# Design review: a nanobody against the OCT domain of Obg

An aspartate on a helix of the target was the most distinctive residue of this site: in the starting model, arginine, tyrosine and glutamine side chains of the nanobody all converged on it. The target was the OCT domain of the GTPase Obg from Mesoplasma florum.

Target sequence: RLEEDEEDIQIINKGNGRWEVAGDTIYKIYQKFPITTDDNLLLFNEKLKKSGVYDMLRERGVGAGDIVKVFEYELEWMD

Starting nanobody: DVQLQASGGGSVQAGGSLRLSCVASQNIERFLQLGWYRQVPGSQRERVALIVGEFKLYAGSVEGRFTISRDNAKNSIYLQMNNLKPEDSAVYYCRARSSDAYWGQGTQVTVSS

The two are predicted to dock like this:
Amino acid sequence: RLEEDEEDIQIINKGNGRWEVAGDTIYKIYQKFPITTDDNLLLFNEKLKKSGVYDMLRERGVGAGDIVKVFEYELEWMD
Amino acid sequence: DVQLQASGGGSVQAGGSLRLSCVASQNIERFLQLGWYRQVPGSQRERVALIVGEFKLYAGSVEGRFTISRDNAKNSIYLQMNNLKPEDSAVYYCRARSSDAYWGQGTQVTVSS
């Protein structure tokens, strides 16, 4: 069930294969699992996936090689 | 028990290219992280490039010059290294991780000016 997902997760298509992911849900995941260790990176990714971000990006047409920015990190999308 | 075999290292002049390969003894799709790390003597291993879920992540010092990839059919992970610099000289290790982490034996990369 969606509680406040739409306002808590923002997917911004910046064009030219660049995207930004933001919102309170993402910030809370980042605060709890900052991408500073391999363990946190694993947990951050699992929470990001469970929050629906992967599905939202796919629905909006993300492609292989696109860059997805999450706070200060730029992540390259794979097929 | 997972075994990783790294290869492709060598000596090259600055500006050159090398391609590292790492072959796993099991299906690499089972791992949550696949990556390359490097180490110079006296320092800790540093993360160079990772695949995590549907994302790739690079150290800032190699972004734009290195590319990680995988071929699931060959149980292989690759690191394409272009425009190599002397500071890229290190032993490069591949790694595959789920609950446990498995490391390759390392392959030496030496970049001379």

All structures and binding outcomes described here are predictions, with no laboratory measurement behind them.

That aspartate, target D38, formed salt bridges with binder R47 and R95 and a hydrogen bond with binder Y37. It belonged to a helical face that met all three CDRs. CDR2 also ran alongside a target strand, pairing backbone to backbone with target E76 and with M78 just beyond it. A script chose the substitutions, applying each set to the current lead, which at first was the starting nanobody.

## CDR2 and its neighboring loops

The first design combined E54→G, K56→L and L57→I in CDR2. Binder E54 had formed a salt bridge with target R58, rested against Y54 and W77, and made backbone hydrogen bonds to Y54 and M78. Binder K56 had paired with target E76 by both charge and backbone and touched M78, while binder L57 had met target L75. Predicted affinity was lower than for the current lead. No reliable pose emerged, but the loss of the salt bridges and the flexibility of glycine were plausible costs.

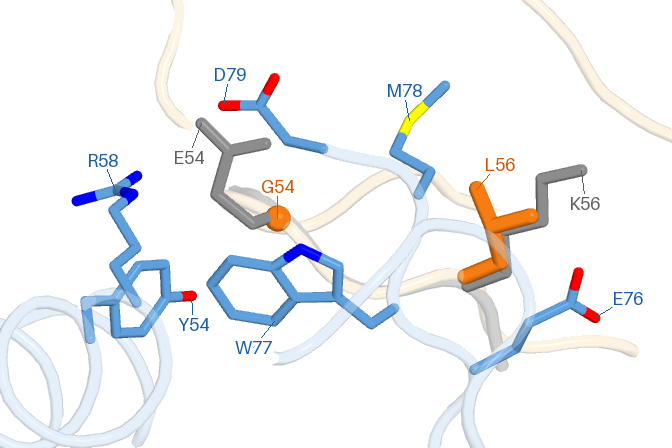
Binder E54→G and K56→L near target Y54, R58, E76 and M78, with old side chains in gray, new ones in orange and target residues in blue. Dashes in these pictures mark polar contacts in a single prediction; only those that persist from model to model count as bonds in the text.

Next came L32→I in CDR1 and F55→L in CDR2. Binder L32 had leaned on target L42, and binder F55 had sat in a hydrophobic patch formed by target Y54, V68, L75 and W77. The calculation disfavored the pair. The new contacts were uncertain, though leucine may have filled that patch less completely than a phenyl ring.

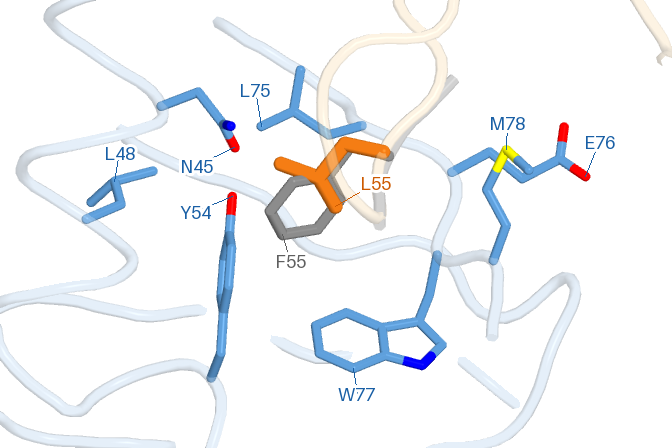
Binder F55→L among target L48, Y54, L75 and W77.

L50→P and I51→W in CDR2 were tried with R97→N in CDR3. Binder L50 had only grazed target D38 and L41, binder I51 had lain against target M78, and binder R97 had formed a salt bridge with target D39. This set was predicted to destabilize the complex. The nanobody could not be placed with confidence; proline might have distorted the start of CDR2, or tryptophan might have been too bulky.

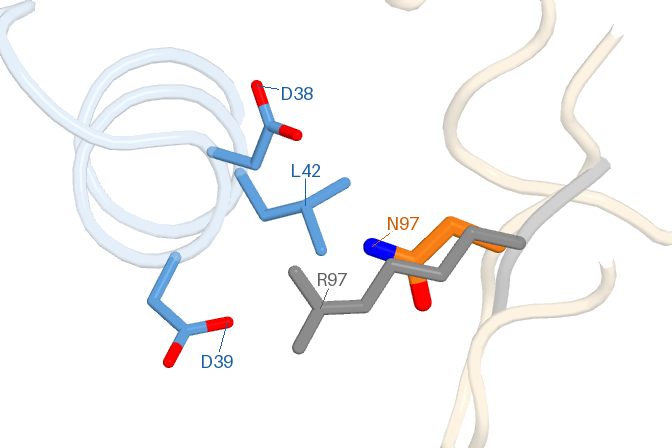
Binder R97→N beside target D38, D39 and L42.

Another design joined L32→I and Q33→E in CDR1 to V52→A in CDR2. Both CDR1 residues had touched target L42, and binder Q33 had hydrogen-bonded to the backbone of target D38. Binder V52 had contacted target L41 and N45. Predicted binding was weaker, and the pose was unresolved. One possible reason was that glutamate lacks the amide donor of glutamine and would bring negative charge toward target D38 and D39.

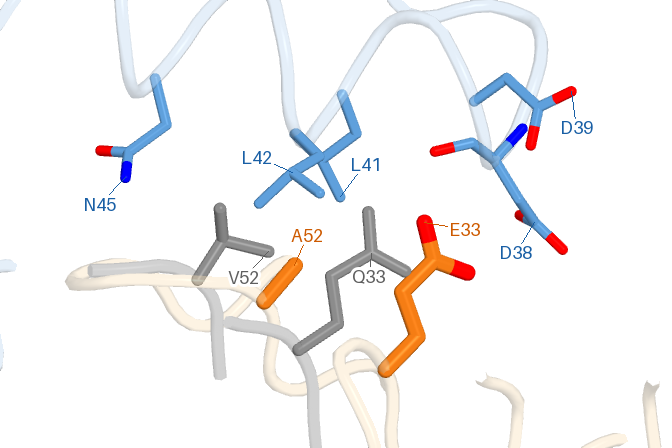
Binder Q33→E and V52→A near target D38, L41, L42 and N45.

I51→M and F55→E changed the binder isoleucine next to target M78 and the binder ring among target Y54, V68, L75 and W77. The combination was computed to be unfavorable. No dependable structure showed why, but putting a carboxylate into a hydrophobic patch would be expected to carry a desolvation cost.

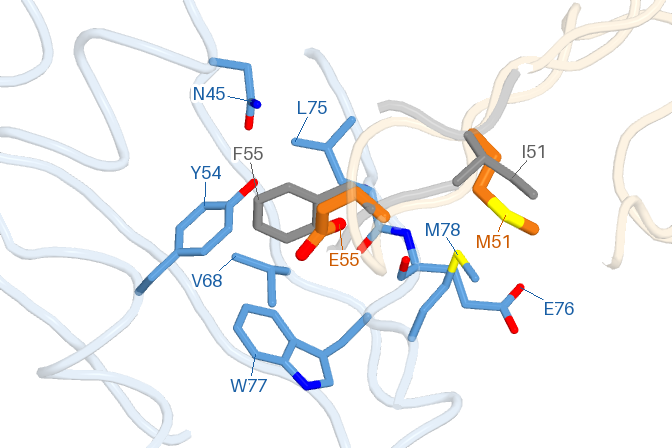
Binder F55→E and I51→M, laid onto the current lead's pose, with target Y54, V68, L75, W77 and M78.

G53→S and F55→W altered the same ring and a nearby CDR2 glycine, which had lightly brushed target N45 and Y54. Predicted affinity was lower, so the starting nanobody remained the current lead. The binding mode was unclear. The indole may have been too large for the patch, or the loop may have needed a backbone conformation that suits glycine.

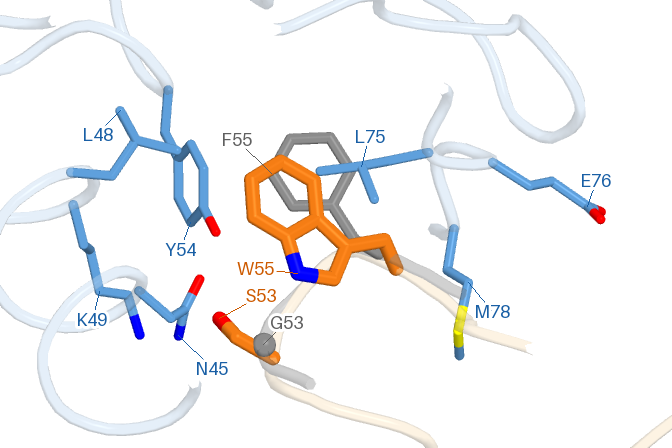
Binder F55→W and G53→S near target N45, K49, Y54 and L75.

## The helical face around target L42 and N45

L32→F, V52→S and R97→N placed one substitution in each CDR. Binder L32 had touched target L42, binder V52 had rested on target L41 and N45, and binder R97 had paired with target D39. The calculation favored this design, which became the current lead.

Binder F32 lay farther along the helix, against target N45 and E46. Binder S52 kept the contact with target L41 and hydrogen-bonded to N45, while binder N97 hydrogen-bonded to target D39 and touched L42. Elsewhere, binder R95 moved its salt bridge from target D38 to D39, and binder Q33 gained a hydrogen bond to the backbone of target L42. A small hydroxyl beside an amide and a broad ring on the helix probably suited this surface, although no single substitution could be credited.

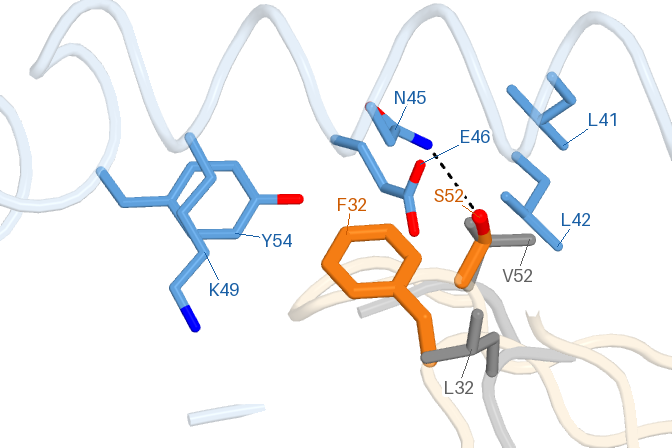
Binder V52→S and L32→F against target L41, L42, N45 and E46.

On that lead, S52→V and N97→R restored starting residues, alongside E54→G. Binder S52 and N97 had hydrogen-bonded to target N45 and D39, respectively. Binder E54 had kept its original partners, including target R58, and had also reached target D79. Predicted binding was much weaker, with no trustworthy pose. Undoing the polar fit on the helix while removing the side chain at binder position 54 may have loosened both parts of the interface.

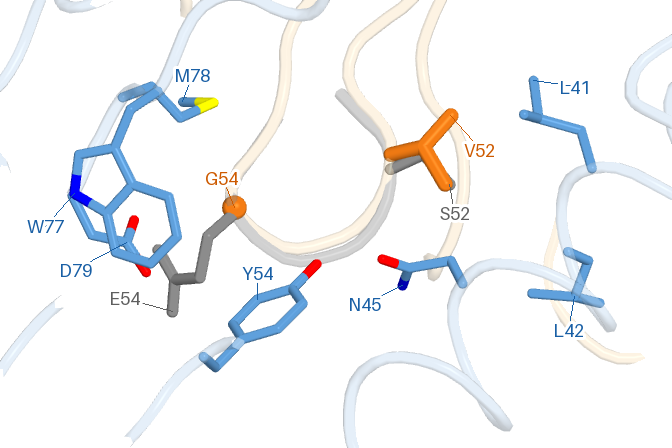
Binder E54→G and S52→V with target L41, N45, Y54, W77 and D79.

The next design carried Q33→K and S52→Y. Binder Q33 had hydrogen-bonded to the backbone of target D38 and L42, and binder S52 had sat against target L41 and N45. The pair was computed to be strongly unfavorable. Its contacts could not be assigned, but tyrosine probably needed more room than serine had occupied, and lysine may not have reproduced the hydrogen-bond geometry of glutamine.

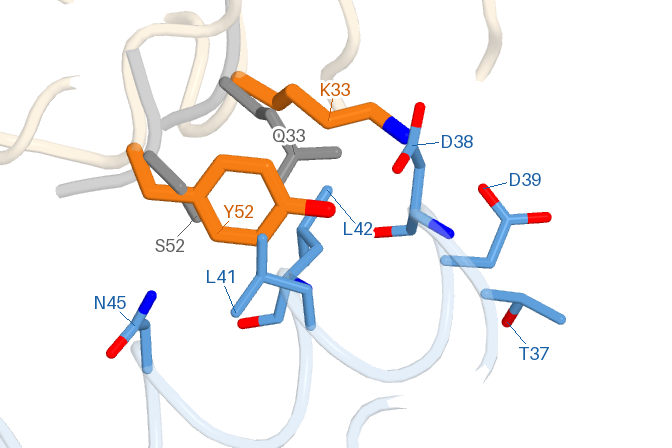
Binder S52→Y and Q33→K, laid onto the current lead's pose, near target D38, L41, L42 and N45.

I51→L and S52→R replaced adjacent CDR2 residues, the first in contact with target M78 and the second with target L41 and N45. Predicted affinity was far lower. The model did not settle on a pose; crowding of the long arginine against the helix was a reasonable guess at the cause.

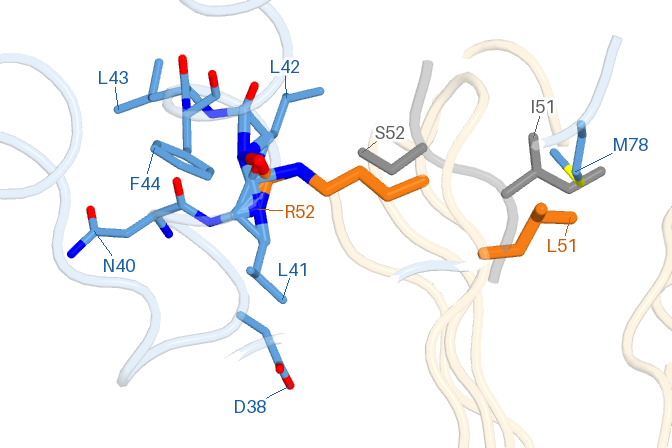
Binder S52→R and I51→L with target D38, L41, L42 and M78.

In CDR3, N97→Y was paired with S98→R. Binder N97 had hydrogen-bonded to target D39 and touched L42, which binder S98 had only skimmed. These substitutions were predicted to destabilize the complex greatly. The geometry remained uncertain, though two large side chains may have been hard to fit where the loop met the helix.

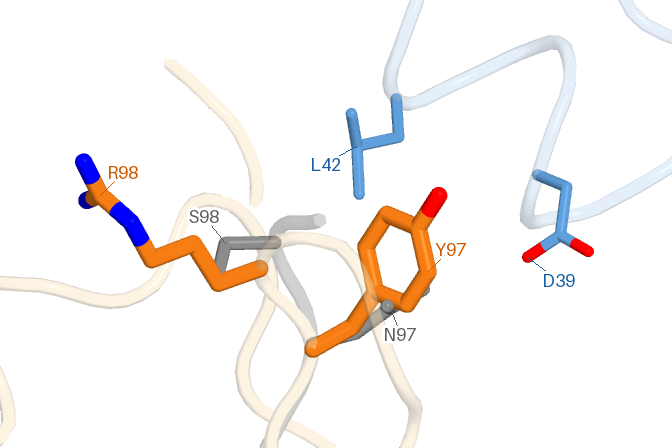
Binder N97→Y and S98→R, laid onto the current lead's pose, beside target D39 and L42.

F32→Q, S52→D and R95→L followed. Binder F32 had covered target N45 and E46, binder S52 had hydrogen-bonded to target N45, and binder R95 in CDR3 had formed a salt bridge with target D39. The calculation strongly disfavored the design and offered no credible pose. Adding an acid and removing an arginine would be expected to match this acidic helix poorly, and losing the ring may have added to the cost.

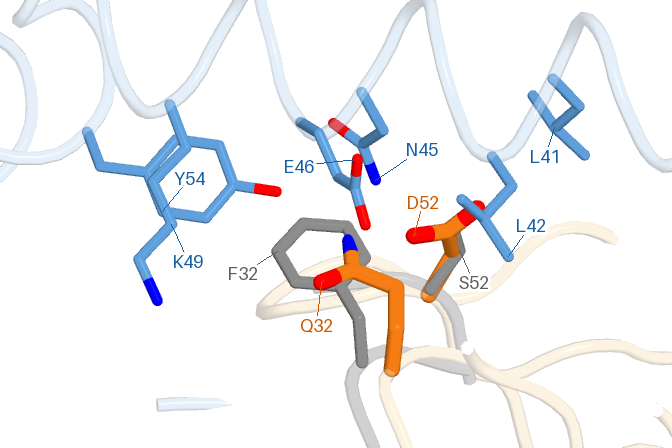
Binder S52→D and F32→Q near target L41, N45, E46 and K49.

## The strand edge and target R58

E54→S and K56→L replaced two charged CDR2 residues. Binder E54 had formed a salt bridge with target R58 and touched Y54, W77 and D79. Binder K56 had lain against target E76 and M78, although in the current lead it had no salt bridge to E76. Predicted affinity was higher, and this design became the current lead.

Binder S54 hydrogen-bonded to target R58 and still touched Y54 and W77, binder L56 kept the lysine's packing partners, and the backbone hydrogen bonds of both positions survived. Binder S52 added a backbone hydrogen bond to target N45, while binder Q33 traded its hydrogen bond to target L42 for contact with D38. Charge was apparently dispensable at both substituted positions: serine still offered the arginine an acceptor, and leucine could stand in for the aliphatic part of lysine.

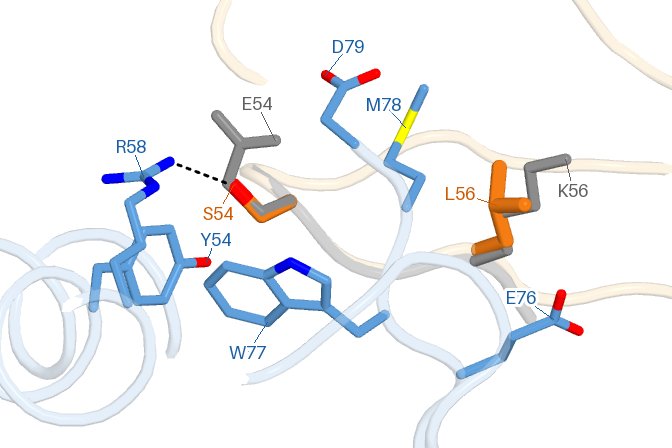
Binder E54→S and K56→L alongside target Y54, R58, E76, W77 and M78.

L57→I in CDR2 came with S98→G in CDR3. Binder L57 had by then contacted both target L41 and L75, whereas binder S98 had made only glancing contact with target L42. The pair was predicted to stabilize the complex and was carried forward into the current lead.

Binder I57 kept target L41 but lost L75, and binder G98 stayed at the margin of the interface. Binder Q33 regained its hydrogen bond to the backbone of target L42 and gave up its packing against D38, and binder S52 lost its backbone hydrogen bond to target N45. These contacts did not clearly explain the gain.

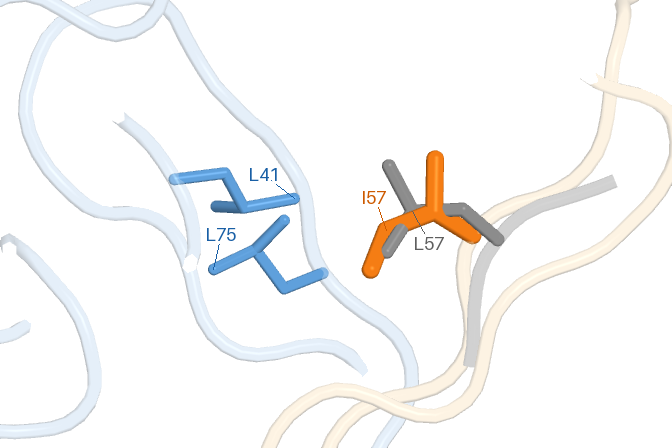
Binder L57→I with target L41 and L75.

## Across the helix and the strand

A further design combined S52→V, S54→G and L56→R in CDR2. The binder serines had hydrogen-bonded to target N45 and R58, respectively, and binder L56 had rested on target E76 and M78. Predicted binding was far weaker than for the current lead. No pose was secure enough to interpret, but removing both hydroxyl groups was a likely contributor.

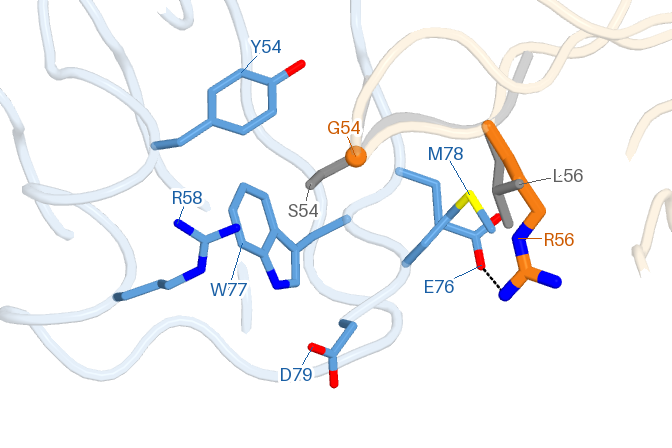
Binder S54→G and L56→R near target Y54, R58, E76 and M78.

F32→L, S52→T and N97→R all faced the helix. Binder F32 had lain on target N45 and E46, binder S52 had engaged target L41 and N45, and binder N97 had met target D39 and L42. This set was computed to be unfavorable.

Binder L32 touched target L42 and E46, and binder T52 kept target L41 but bonded to N45 through its backbone instead. Binder R97 formed a salt bridge with target D39 and still touched L42, while binder Q33 lost its hydrogen bond to that leucine's backbone. The added salt bridge apparently did not compensate for the altered fit around target N45.

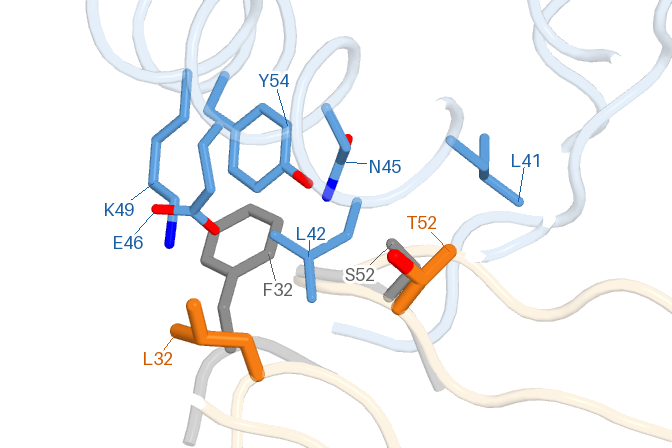
Binder S52→T and F32→L against target L41, L42, N45 and E46.

F32→L was also tried with S54→G. The binder ring had contacted target N45 and E46, and the binder serine had touched target Y54 and W77 and hydrogen-bonded to R58. Predicted affinity was much lower.

Binder L32 again met target L42 and E46. Binder G54 retained only its backbone pairing with target M78, while binder G53 picked up backbone hydrogen bonds to target N45 and Y54. Binder Q33 exchanged its hydrogen bond to target L42 for contact with D38, and binder N97 also lost target L42. Because the preceding design shared F32→L and suffered less, glycine was the likelier source of the extra loss, although the comparison did not isolate it.

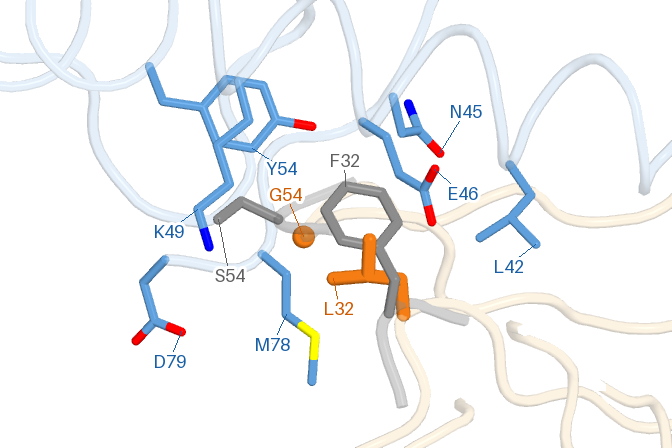
Binder S54→G and F32→L with target L42, N45, E46, Y54 and M78.

## The whole interface

The best design overall carried L32→F, V52→S, E54→S, K56→L, L57→I, R97→N and S98→G. Its predicted binding was far stronger than that of the starting nanobody, and its interface was modelled with confidence.

Final nanobody: DVQLQASGGGSVQAGGSLRLSCVASQNIERFFQLGWYRQVPGSQRERVALISGSFLIYAGSVEGRFTISRDNAKNSIYLQMNNLKPEDSAVYYCRANGSDAYWGQGTQVTVSS

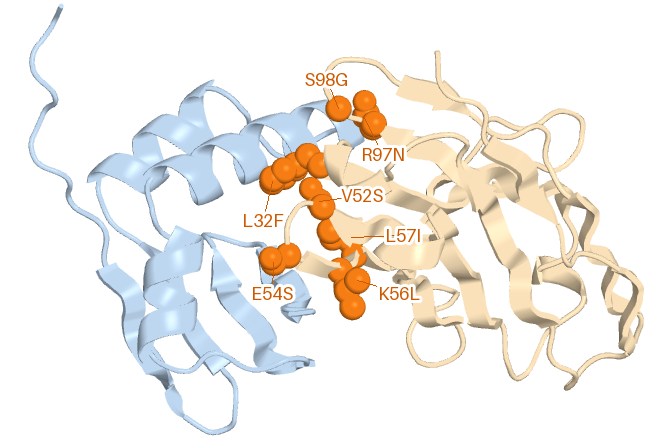
The whole final complex, with the target in pale blue, the binder in pale orange and side chains that differ from the start as orange spheres.

Every design changed several residues, so the preferences at individual positions are inferences. On the helix, the predictions favored a binder that met target D38 with Y37 and R47, met target D39 with R95 and N97, and offered Q33 to the target backbone. They also favored phenylalanine at binder position 32 and a small hydroxyl side chain, specifically serine, at 52, both beside target N45.

Along the strand, the predictions favored CDR2 backbone pairing with target E76 and M78, with binder F55 in the hydrophobic patch. Aliphatic side chains suited binder positions 51, 56 and 57, and position 54 did best with a small polar side chain able to reach target R58.

The calculation disfavored every design with glycine at binder position 54, a bulky or charged residue at 52, or a replacement for binder Q33, I51 or F55. Overall, it favored close packing and compact hydrogen-bonding groups, with salt bridges concentrated on target D38 and D39.